The target was an addiction module toxin of the HicA family, from Euryarchaeota: MSRRTYSGKEIVKALDKWDYKRIDQTGSHAKLRYIHPDTGEKRTVIVPMHDEIATGTLRDIADQCGANDFQKFLDAIEDLL

The starting binder was a nanobody of 125 residues: EVQLVESGGGLVQPGGSLRLSCAASGFILKYYITYWVRQAPGKGLEWVSEIMPLGVYSKYPQSVRGRFTISRDNAKNTLYLQMNSLRPEDTAVYYCAKGGNEDDSTSPGLNDLVRGQGTLVTVSS

In silico complex, binder last:
């Protein structure tokens, strides 16, 4: 059972492999956007670039990515690290 | 380096089924968003499925929803497309494609994705 926390840098590193590209950086927050290569559908995710992201914020990030299982989202991030 | 090899295509009657395979090398499949795309004769590329890492979710356009299923075998580093209830309009060359391009200044279109040589599926009586 993992009680690991995640940093903004770790989340951004994972999202890059999922075609989320950083489109803006304002202070401690990175804005990333996925644009579907066929439909043009856009998903925008805001990642706080903190060393330790609160669990509620991680759930928000997972939801913004369209994840339907929070623990599987975290497992996917952990595997990339 | 990065290589994708599709297989499993062939001639099938309407209503039939096929399972396509895509063997990946030079990268670890489960870490990237990956796709199946197709190109019908005389047409452009069309997206038919995608899968996020570790089964976070899979998506399909309306034209194939309920009939096609993408899956992944991580131990074999292989992507699959199960196609059921095939129709003549599904006739196309099918490709698997890798997301996560290292070029990061623009979002890629389907033609910009790394893909294999394709496997032909013909659905005809």
């Amino acid at each position: 059972m993992s009680r690991r926390t995640y940093s903004g840098k770790e989340i951004v590193k994972a999202l890059d492999k999922w075609d989320y590209k950083r489109i803006d950086q304002t202070g401690s927050h990175a804005k990333l956007r996925y644009i579907h290569p066929d439909t043009g559908e856009k998903r925008t995710v805001i990642v706080p670039m903190h060393d330790e992201i609160a669990t509620g914020t991680l759930r928000d990030i997972a939801d913004q990515c369209g994840a339907n299982d929070f623990q599987k989202f975290l497992d996917a991030i952990e595997d990339l690290l | 380096e990065v290589q994708l090899v599709e297989s499993g295509g062939g001639l099938v009657q309407p209503g039939g089924s096929l399972r396509l395979s895509c063997a990946a090398s030079g990268f670890i499949l489960k870490y990237y968003i990956t796709y199946w795309v197709r190109q019908a004769p005389g047409k452009g590329l069309e997206w038919v499925s995608e899968i996020m890492p570790l089964g976070v979710y899979s998506k399909y356009p309306q034209s194939v929803r309920g009939r096609f299923t993408i899956s992944r075998d991580n131990a074999k580093n292989t992507l699959y497309l199960q196609m059921n209830s095939l129709r003549p309009e599904d006739t196309a060359v099918y490709y698997c494609a890798k997301g996560g391009n290292e070029d990061d200044s623009t979002s890629p279109g389907l033609n910009d994705l790394v893909r294999g040589q394709g496997t032909l599926v013909t659905v005809s009586s």

The site centred on target Trp18, which met binder Tyr31 and Ile33 of CDR1 and Met52 and Pro53 of CDR2. On one side, a target helix running through Lys72 to Leu80 faced these two loops. On the other, target Tyr34, His36 and the loop from Pro37 to Thr39 met binder Tyr35, Trp47, Glu50 and Leu110. Numbering is sequential along each chain and follows no antibody scheme.

Each design carried one mutation and was compared with its parent, the best design up to that point. All structures and outcomes were computed predictions, untested by experiment.

## Gly55 to Glu

Taken on its own, Gly55 to Glu was predicted to disfavor binding. This CDR2 glycine had only grazed target Lys72, and the mutant could not be placed reliably on the target. Any attraction to the lysine may have been outweighed by the loss of a backbone shape that glycine adopts easily.

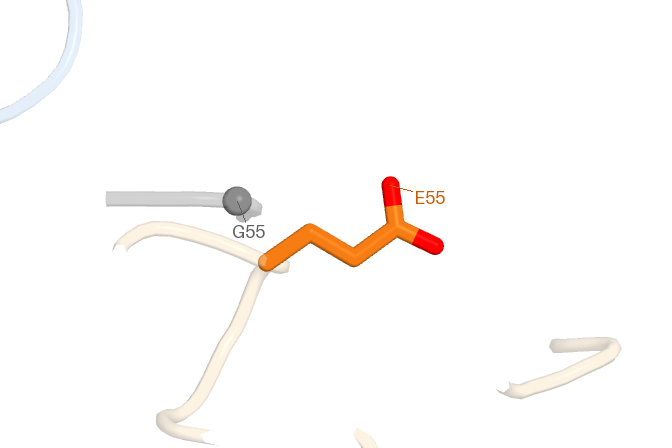
Gly55 to Glu, with the old residue gray and the new one orange; target residues, blue in close-ups, were too distant to be drawn here. Here and below, any dashes link polar atoms that lie close in one sampled model; the description keeps to bonds found in a majority of the models.

## Val56 to Ile

With Val56 to Ile installed, the nanobody was predicted to be a superior binder, and it became the parent. Valine had rested against target Ala67 and Lys72. Isoleucine kept Ala67 and exchanged Lys72 for Trp18, Phe73 and Ala76, suggesting that its extra carbon reached further into a hydrophobic patch.

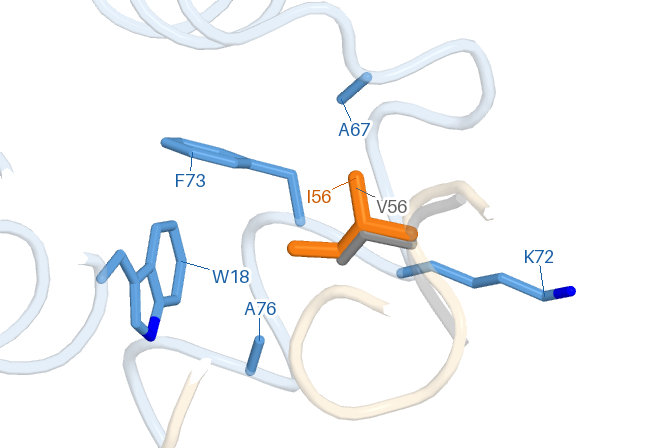
Val56 to Ile, with target Trp18, Ala67, Lys72, Phe73 and Ala76.

## Glu50 to Arg

The modelled interface after Glu50 to Arg was far less stable, and the parent was kept. The CDR2 glutamate had hydrogen-bonded to target His36, whereas arginine gave no dependable complex. Reversing the charge removed a hydrogen-bond acceptor and probably brought repulsion from nearby target Arg43.

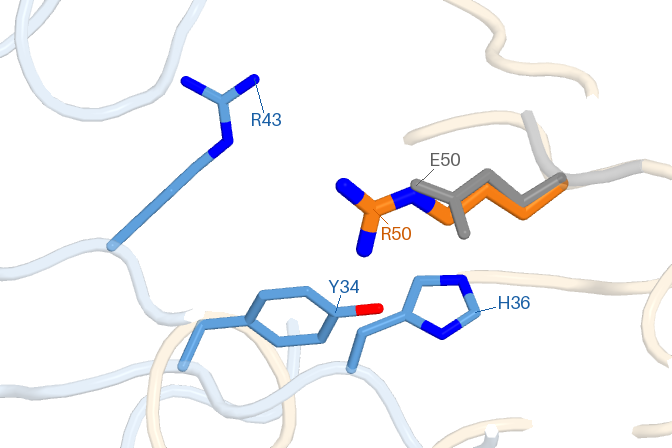
Glu50 to Arg, laid onto the parent's pose, with target Tyr34, His36 and Arg43.

## Pro53 to Phe

By itself, Pro53 to Phe appeared to disfavor binding in the model. Both residues touched target Trp18, but binder Ile56 now left Trp18 and Ala67 for Lys72, and binder Ile33 lost target Asp19. The larger ring seemed to hold its own contact at its neighbours' expense.

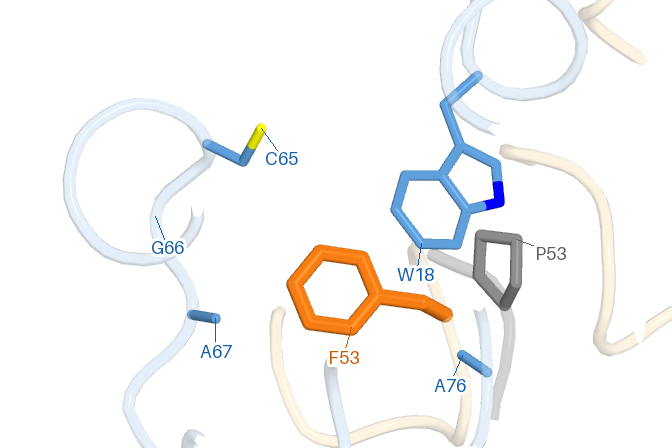
Pro53 to Phe, with target Trp18, Cys65, Gly66, Ala67 and Ala76.

## Tyr35 to Ile

Carrying Tyr35 to Ile, the design was expected to be a far inferior binder. The tyrosine had hydrogen-bonded to target Tyr34 and lain against Pro37, and no convincing complex emerged without it. Isoleucine has neither a hydroxyl for the bond nor a flat face to lay on the proline.

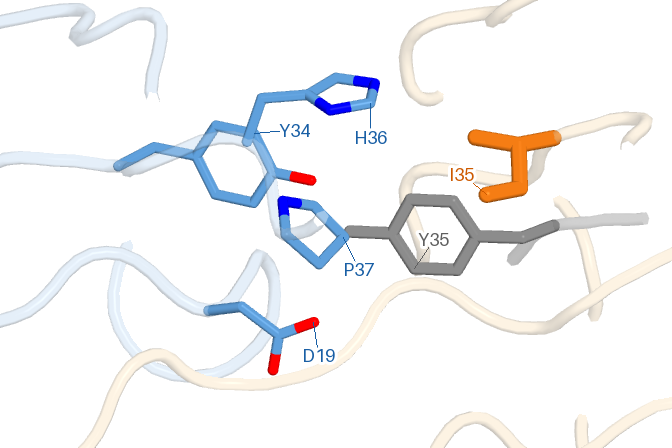
Tyr35 to Ile, with target Asp19, Tyr34, His36 and Pro37.

## Tyr35 to Leu

After Tyr35 to Leu, the interface was predicted to be much less stable. The binder's placement became uncertain once the tyrosine's contacts with target Tyr34 and Pro37 were removed. Moving the aliphatic branch further from the backbone apparently did nothing to replace them.

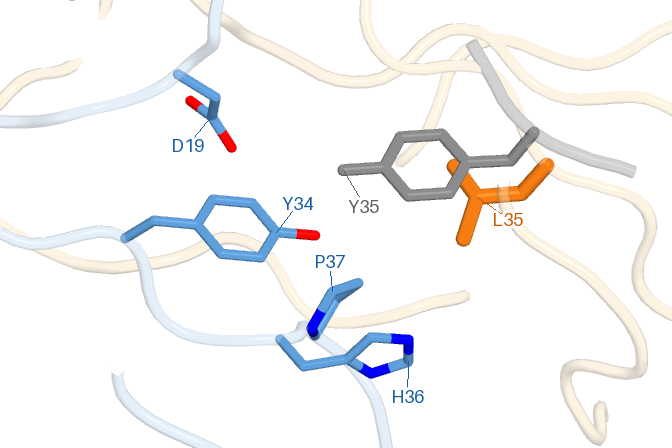
Tyr35 to Leu, with target Asp19, Tyr34, His36 and Pro37.

## Ile33 to Tyr

As a single change, Ile33 to Tyr was computed to disfavor binding strongly. Isoleucine had nestled among target Trp18, Asp19 and Tyr34, while the mutant had no well-defined binding mode. A long, rigid phenol was probably too large for this central space.

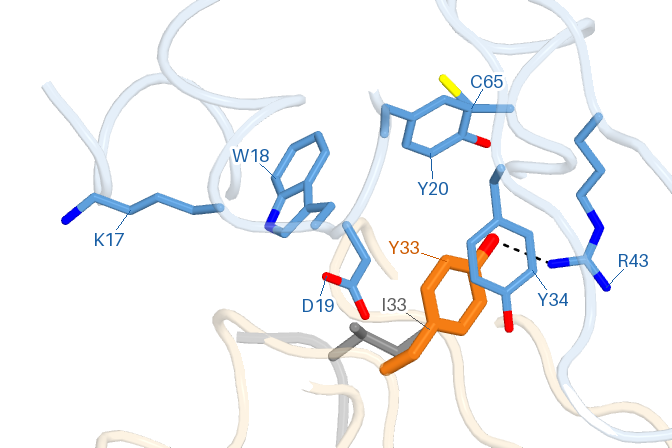
Ile33 to Tyr, with target residues including Lys17, Trp18, Asp19 and Tyr34.

## Tyr35 to Met

With Tyr35 to Met in place, the nanobody was predicted to bind far more poorly. No trustworthy arrangement was found. Although long and flexible, methionine presumably could not reproduce both the hydrogen bond to target Tyr34 and the ring contact with Pro37.

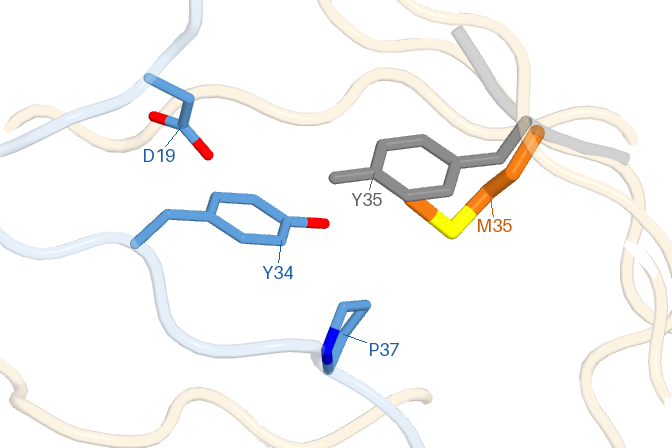
Tyr35 to Met, with target Asp19, Tyr34 and Pro37.

## Leu54 to Tyr

The predicted interface after Leu54 to Tyr was more stable, and Tyr54 joined Ile56 in the parent. Leucine had lain against Asp75 and Ala76 on the target helix. Tyrosine kept both and extended to Asp79, adding packing and a hydrogen bond, so its polar tip plausibly suited this acidic surface. Elsewhere, binder Asn101 gained a backbone hydrogen bond to target Asp19, and Ile56 lost target Ala76.

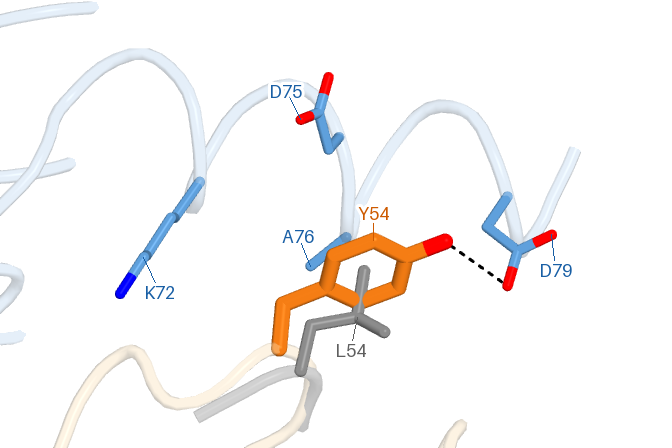
Leu54 to Tyr, with target Lys72, Asp75, Ala76 and Asp79.

## Leu110 to Asn

Taken alone, Leu110 to Asn sharply weakened predicted binding. This CDR3 leucine had covered target Pro37 and Asp38 and shared a backbone-to-backbone hydrogen bond with Pro37. The mutant's position was unresolved. Asparagine has the same backbone groups, so the likelier cause was the loss of nonpolar packing that held them in place.

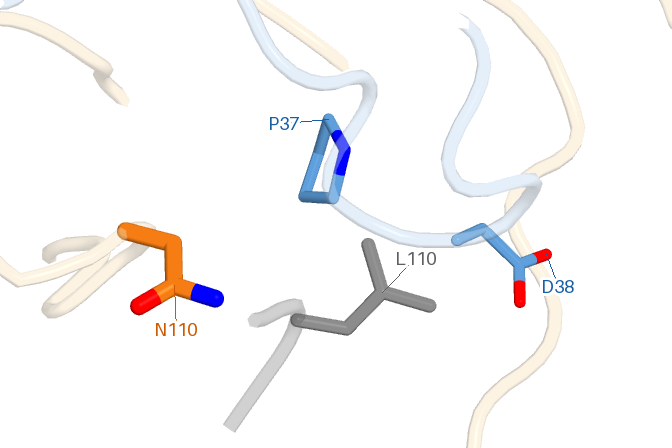
Leu110 to Asn, laid onto the parent's pose, with target Pro37 and Asp38.

## Gly99 to Phe

The design bearing Gly99 to Phe was expected to be a much poorer binder. The CDR3 glycine had only brushed target Lys17 and Asp19, and phenylalanine yielded no credible complex. Lost contacts explained little here; the ring may have crowded the interface or distorted the loop.

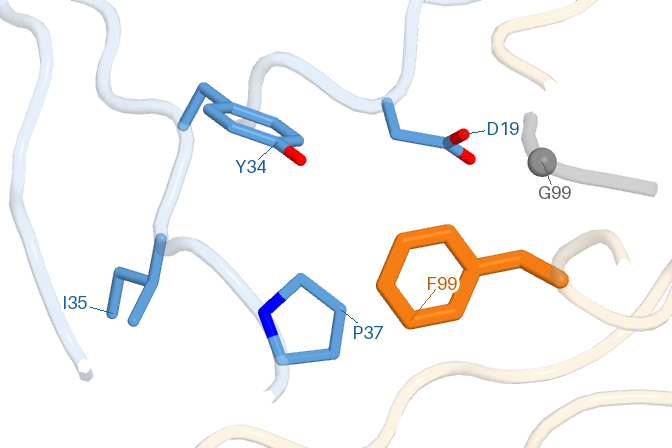
Gly99 to Phe, with target Asp19, Tyr34, Ile35 and Pro37.

## Ile56 to Leu

Following Ile56 to Leu, the computed interface was far less stable. Leucine retained target Trp18 and Phe73 but traded Ala67 for Lys72, and binder Ile33 lost the backbone hydrogen bond it made with target Lys17 in the parent. Since the two side chains are isomers, shape was the likely cause. Isoleucine combines leucine's size with valine's branching next to the backbone.

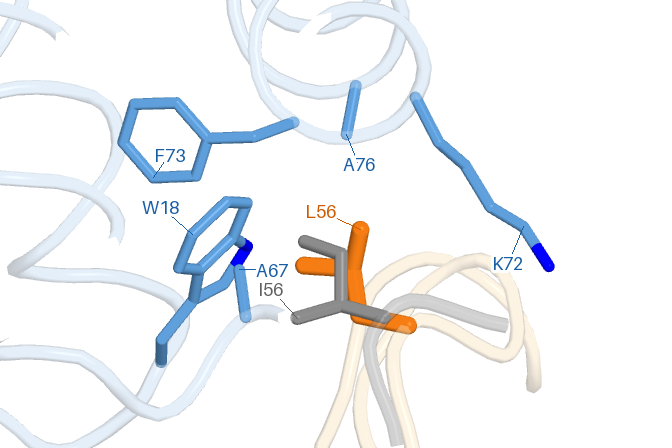
Ile56 to Leu, with target Trp18, Ala67, Lys72, Phe73 and Ala76.

## Tyr54 to Val

On its own, Tyr54 to Val was predicted to disfavor binding heavily. Valine touched target Trp18 and Phe73 instead of Asp75, Ala76 and Asp79, giving up the hydrogen bond to Asp79. Binder Ile56 left Trp18 and Phe73 for Lys72, and binder Asn101 lost its bond to target Asp19. The short side chain seemed to displace Ile56 from the hydrophobic patch while leaving the acidic one uncovered.

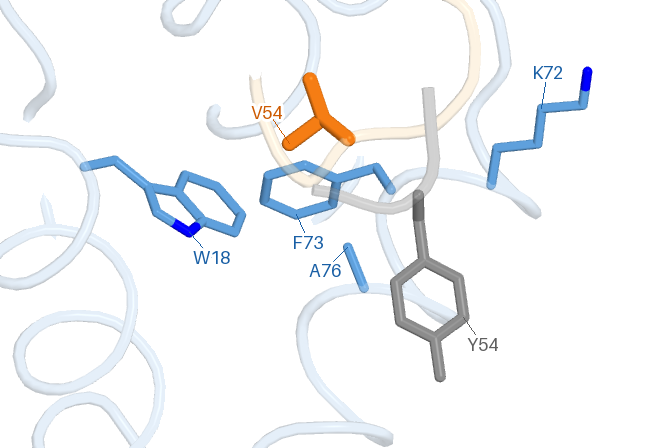
Tyr54 to Val, with the parent laid onto the new pose beside target Trp18, Lys72, Phe73 and Ala76.

## Ile33 to Phe

With Ile33 to Phe installed, the nanobody was modelled as a far inferior binder. Isoleucine had combined packing against target Trp18, Asp19 and Tyr34 with a backbone bond to Lys17, and the mutant could not be positioned with confidence. As tyrosine had fared similarly, aromatic bulk was a likelier obstacle than the hydroxyl.

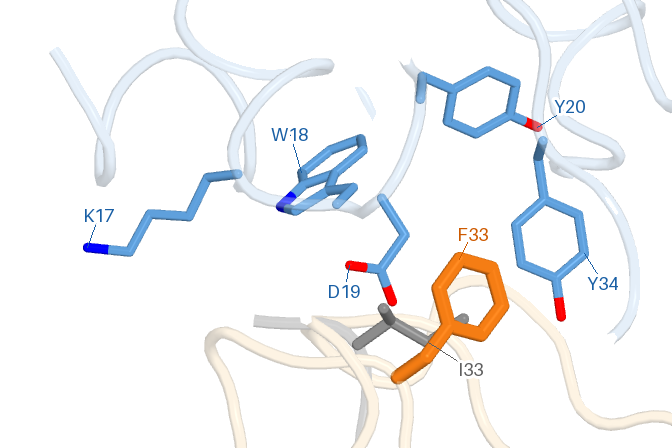
Ile33 to Phe, with target Lys17, Trp18, Asp19, Tyr20 and Tyr34.

## Tyr31 to Asn

The interface after Tyr31 to Asn was expected to be much less stable. Tyrosine had contacted target Lys17, Asp79 and Leu80, bonding through its backbone to Trp18 and through its hydroxyl to the Asp79 backbone. Asparagine, probably too short to span these two helices, kept only Leu80. The hydrogen bonds from binder Ile33 to target Lys17 and from binder Tyr35 to target Asp19 also disappeared, though binder Tyr57 gained a contact with target Gly66.

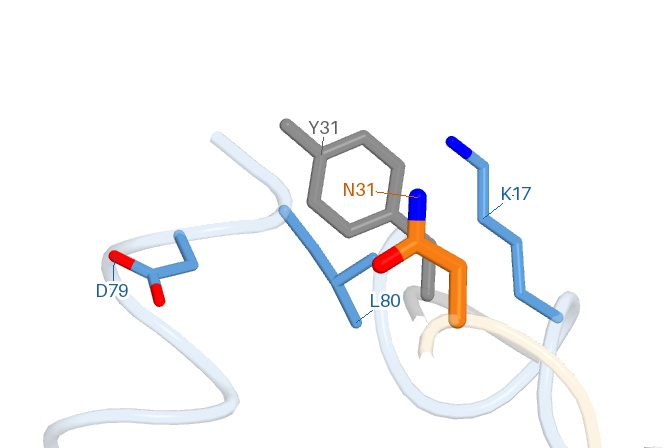
Tyr31 to Asn, with target Lys17, Asp79 and Leu80.

## Gly100 to Ala

By itself, Gly100 to Ala was predicted to favor binding strongly, and it was carried forward. Glycine had made a backbone hydrogen bond to target Asp19, whereas alanine only skimmed Lys21. Binder Asn101 also lost its bond to Asp19 and binder Ser107 lost target Ile35, while Ile56 gained target Lys72. These contacts did not explain the improvement. Possibly the methyl group restricted CDR3 to a favorable conformation.

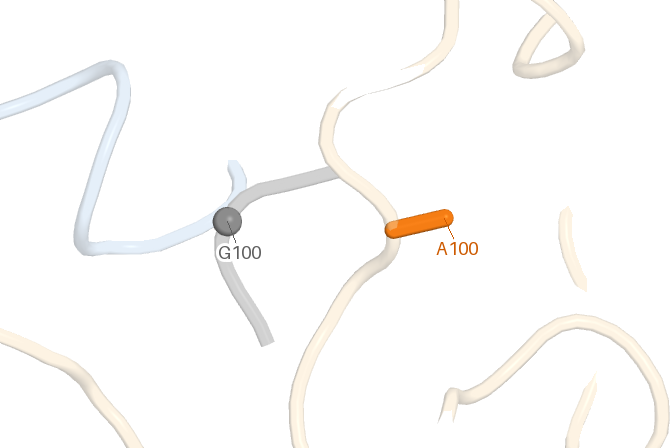
Gly100 to Ala, with the parent laid onto the new pose and no target residue near enough to be drawn.

## Ile33 to Val

Carrying Ile33 to Val, the design was predicted to be a far weaker binder, and the parent was kept. Valine preserved the backbone bond to target Lys17 and the packing against Trp18 and Asp19, but no longer reached Tyr34. Together with the aromatic substitutions, this suggested a space closely fitted to isoleucine.

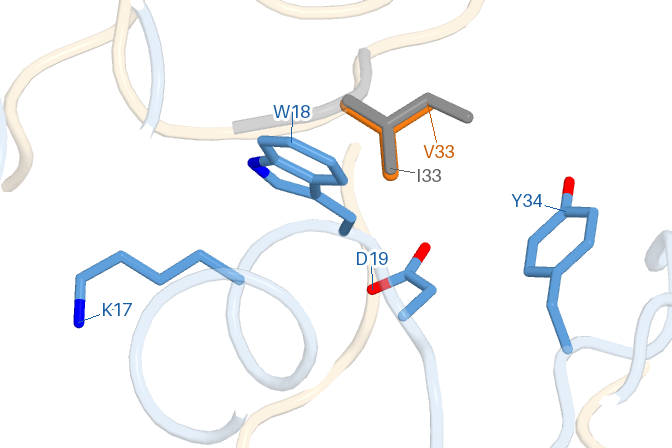
Ile33 to Val, with target Lys17, Trp18, Asp19 and Tyr34.

## What the predictions favored

The best design combined Leu54 to Tyr, Val56 to Ile and Gly100 to Ala. It was predicted to bind far better than the start, with a confidently modelled interface.

Its sequence was: EVQLVESGGGLVQPGGSLRLSCAASGFILKYYITYWVRQAPGKGLEWVSEIMPYGIYSKYPQSVRGRFTISRDNAKNTLYLQMNSLRPEDTAVYYCAKGANEDDSTSPGLNDLVRGQGTLVTVSS

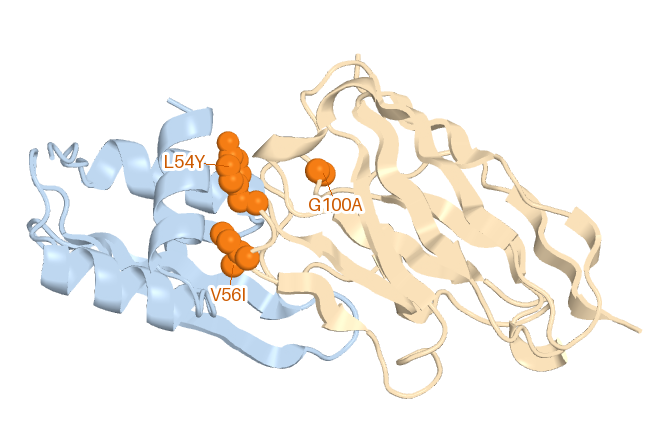
The final complex, with the target pale blue, the binder pale orange and the side chains of Tyr54, Ile56 and Ala100 as orange spheres.

The predictions favored a binder that enclosed target Trp18 with closely fitted nonpolar side chains: isoleucine at 33 and 56 and proline at 53, alongside Met52, which was never varied. Around this core they favored tyrosines able both to pack and to hydrogen-bond, at 31 and 54 against the target helix bearing Asp79, and at 35 against target Asp19, Tyr34 and Pro37. Glutamate at 50 suited target His36, and leucine at 110 suited the adjoining loop.

Small residues were preferred at three positions with little direct contact: glycine at 55 and 99, and alanine at 100. The predictions argued against aromatic bulk at 33, 53 or 99, a positive charge at 50, glutamate at 55, a small polar residue at 110, and nonaromatic replacements for the three tyrosines. In the core, even valine at 33 or leucine at 56 carried a large predicted cost.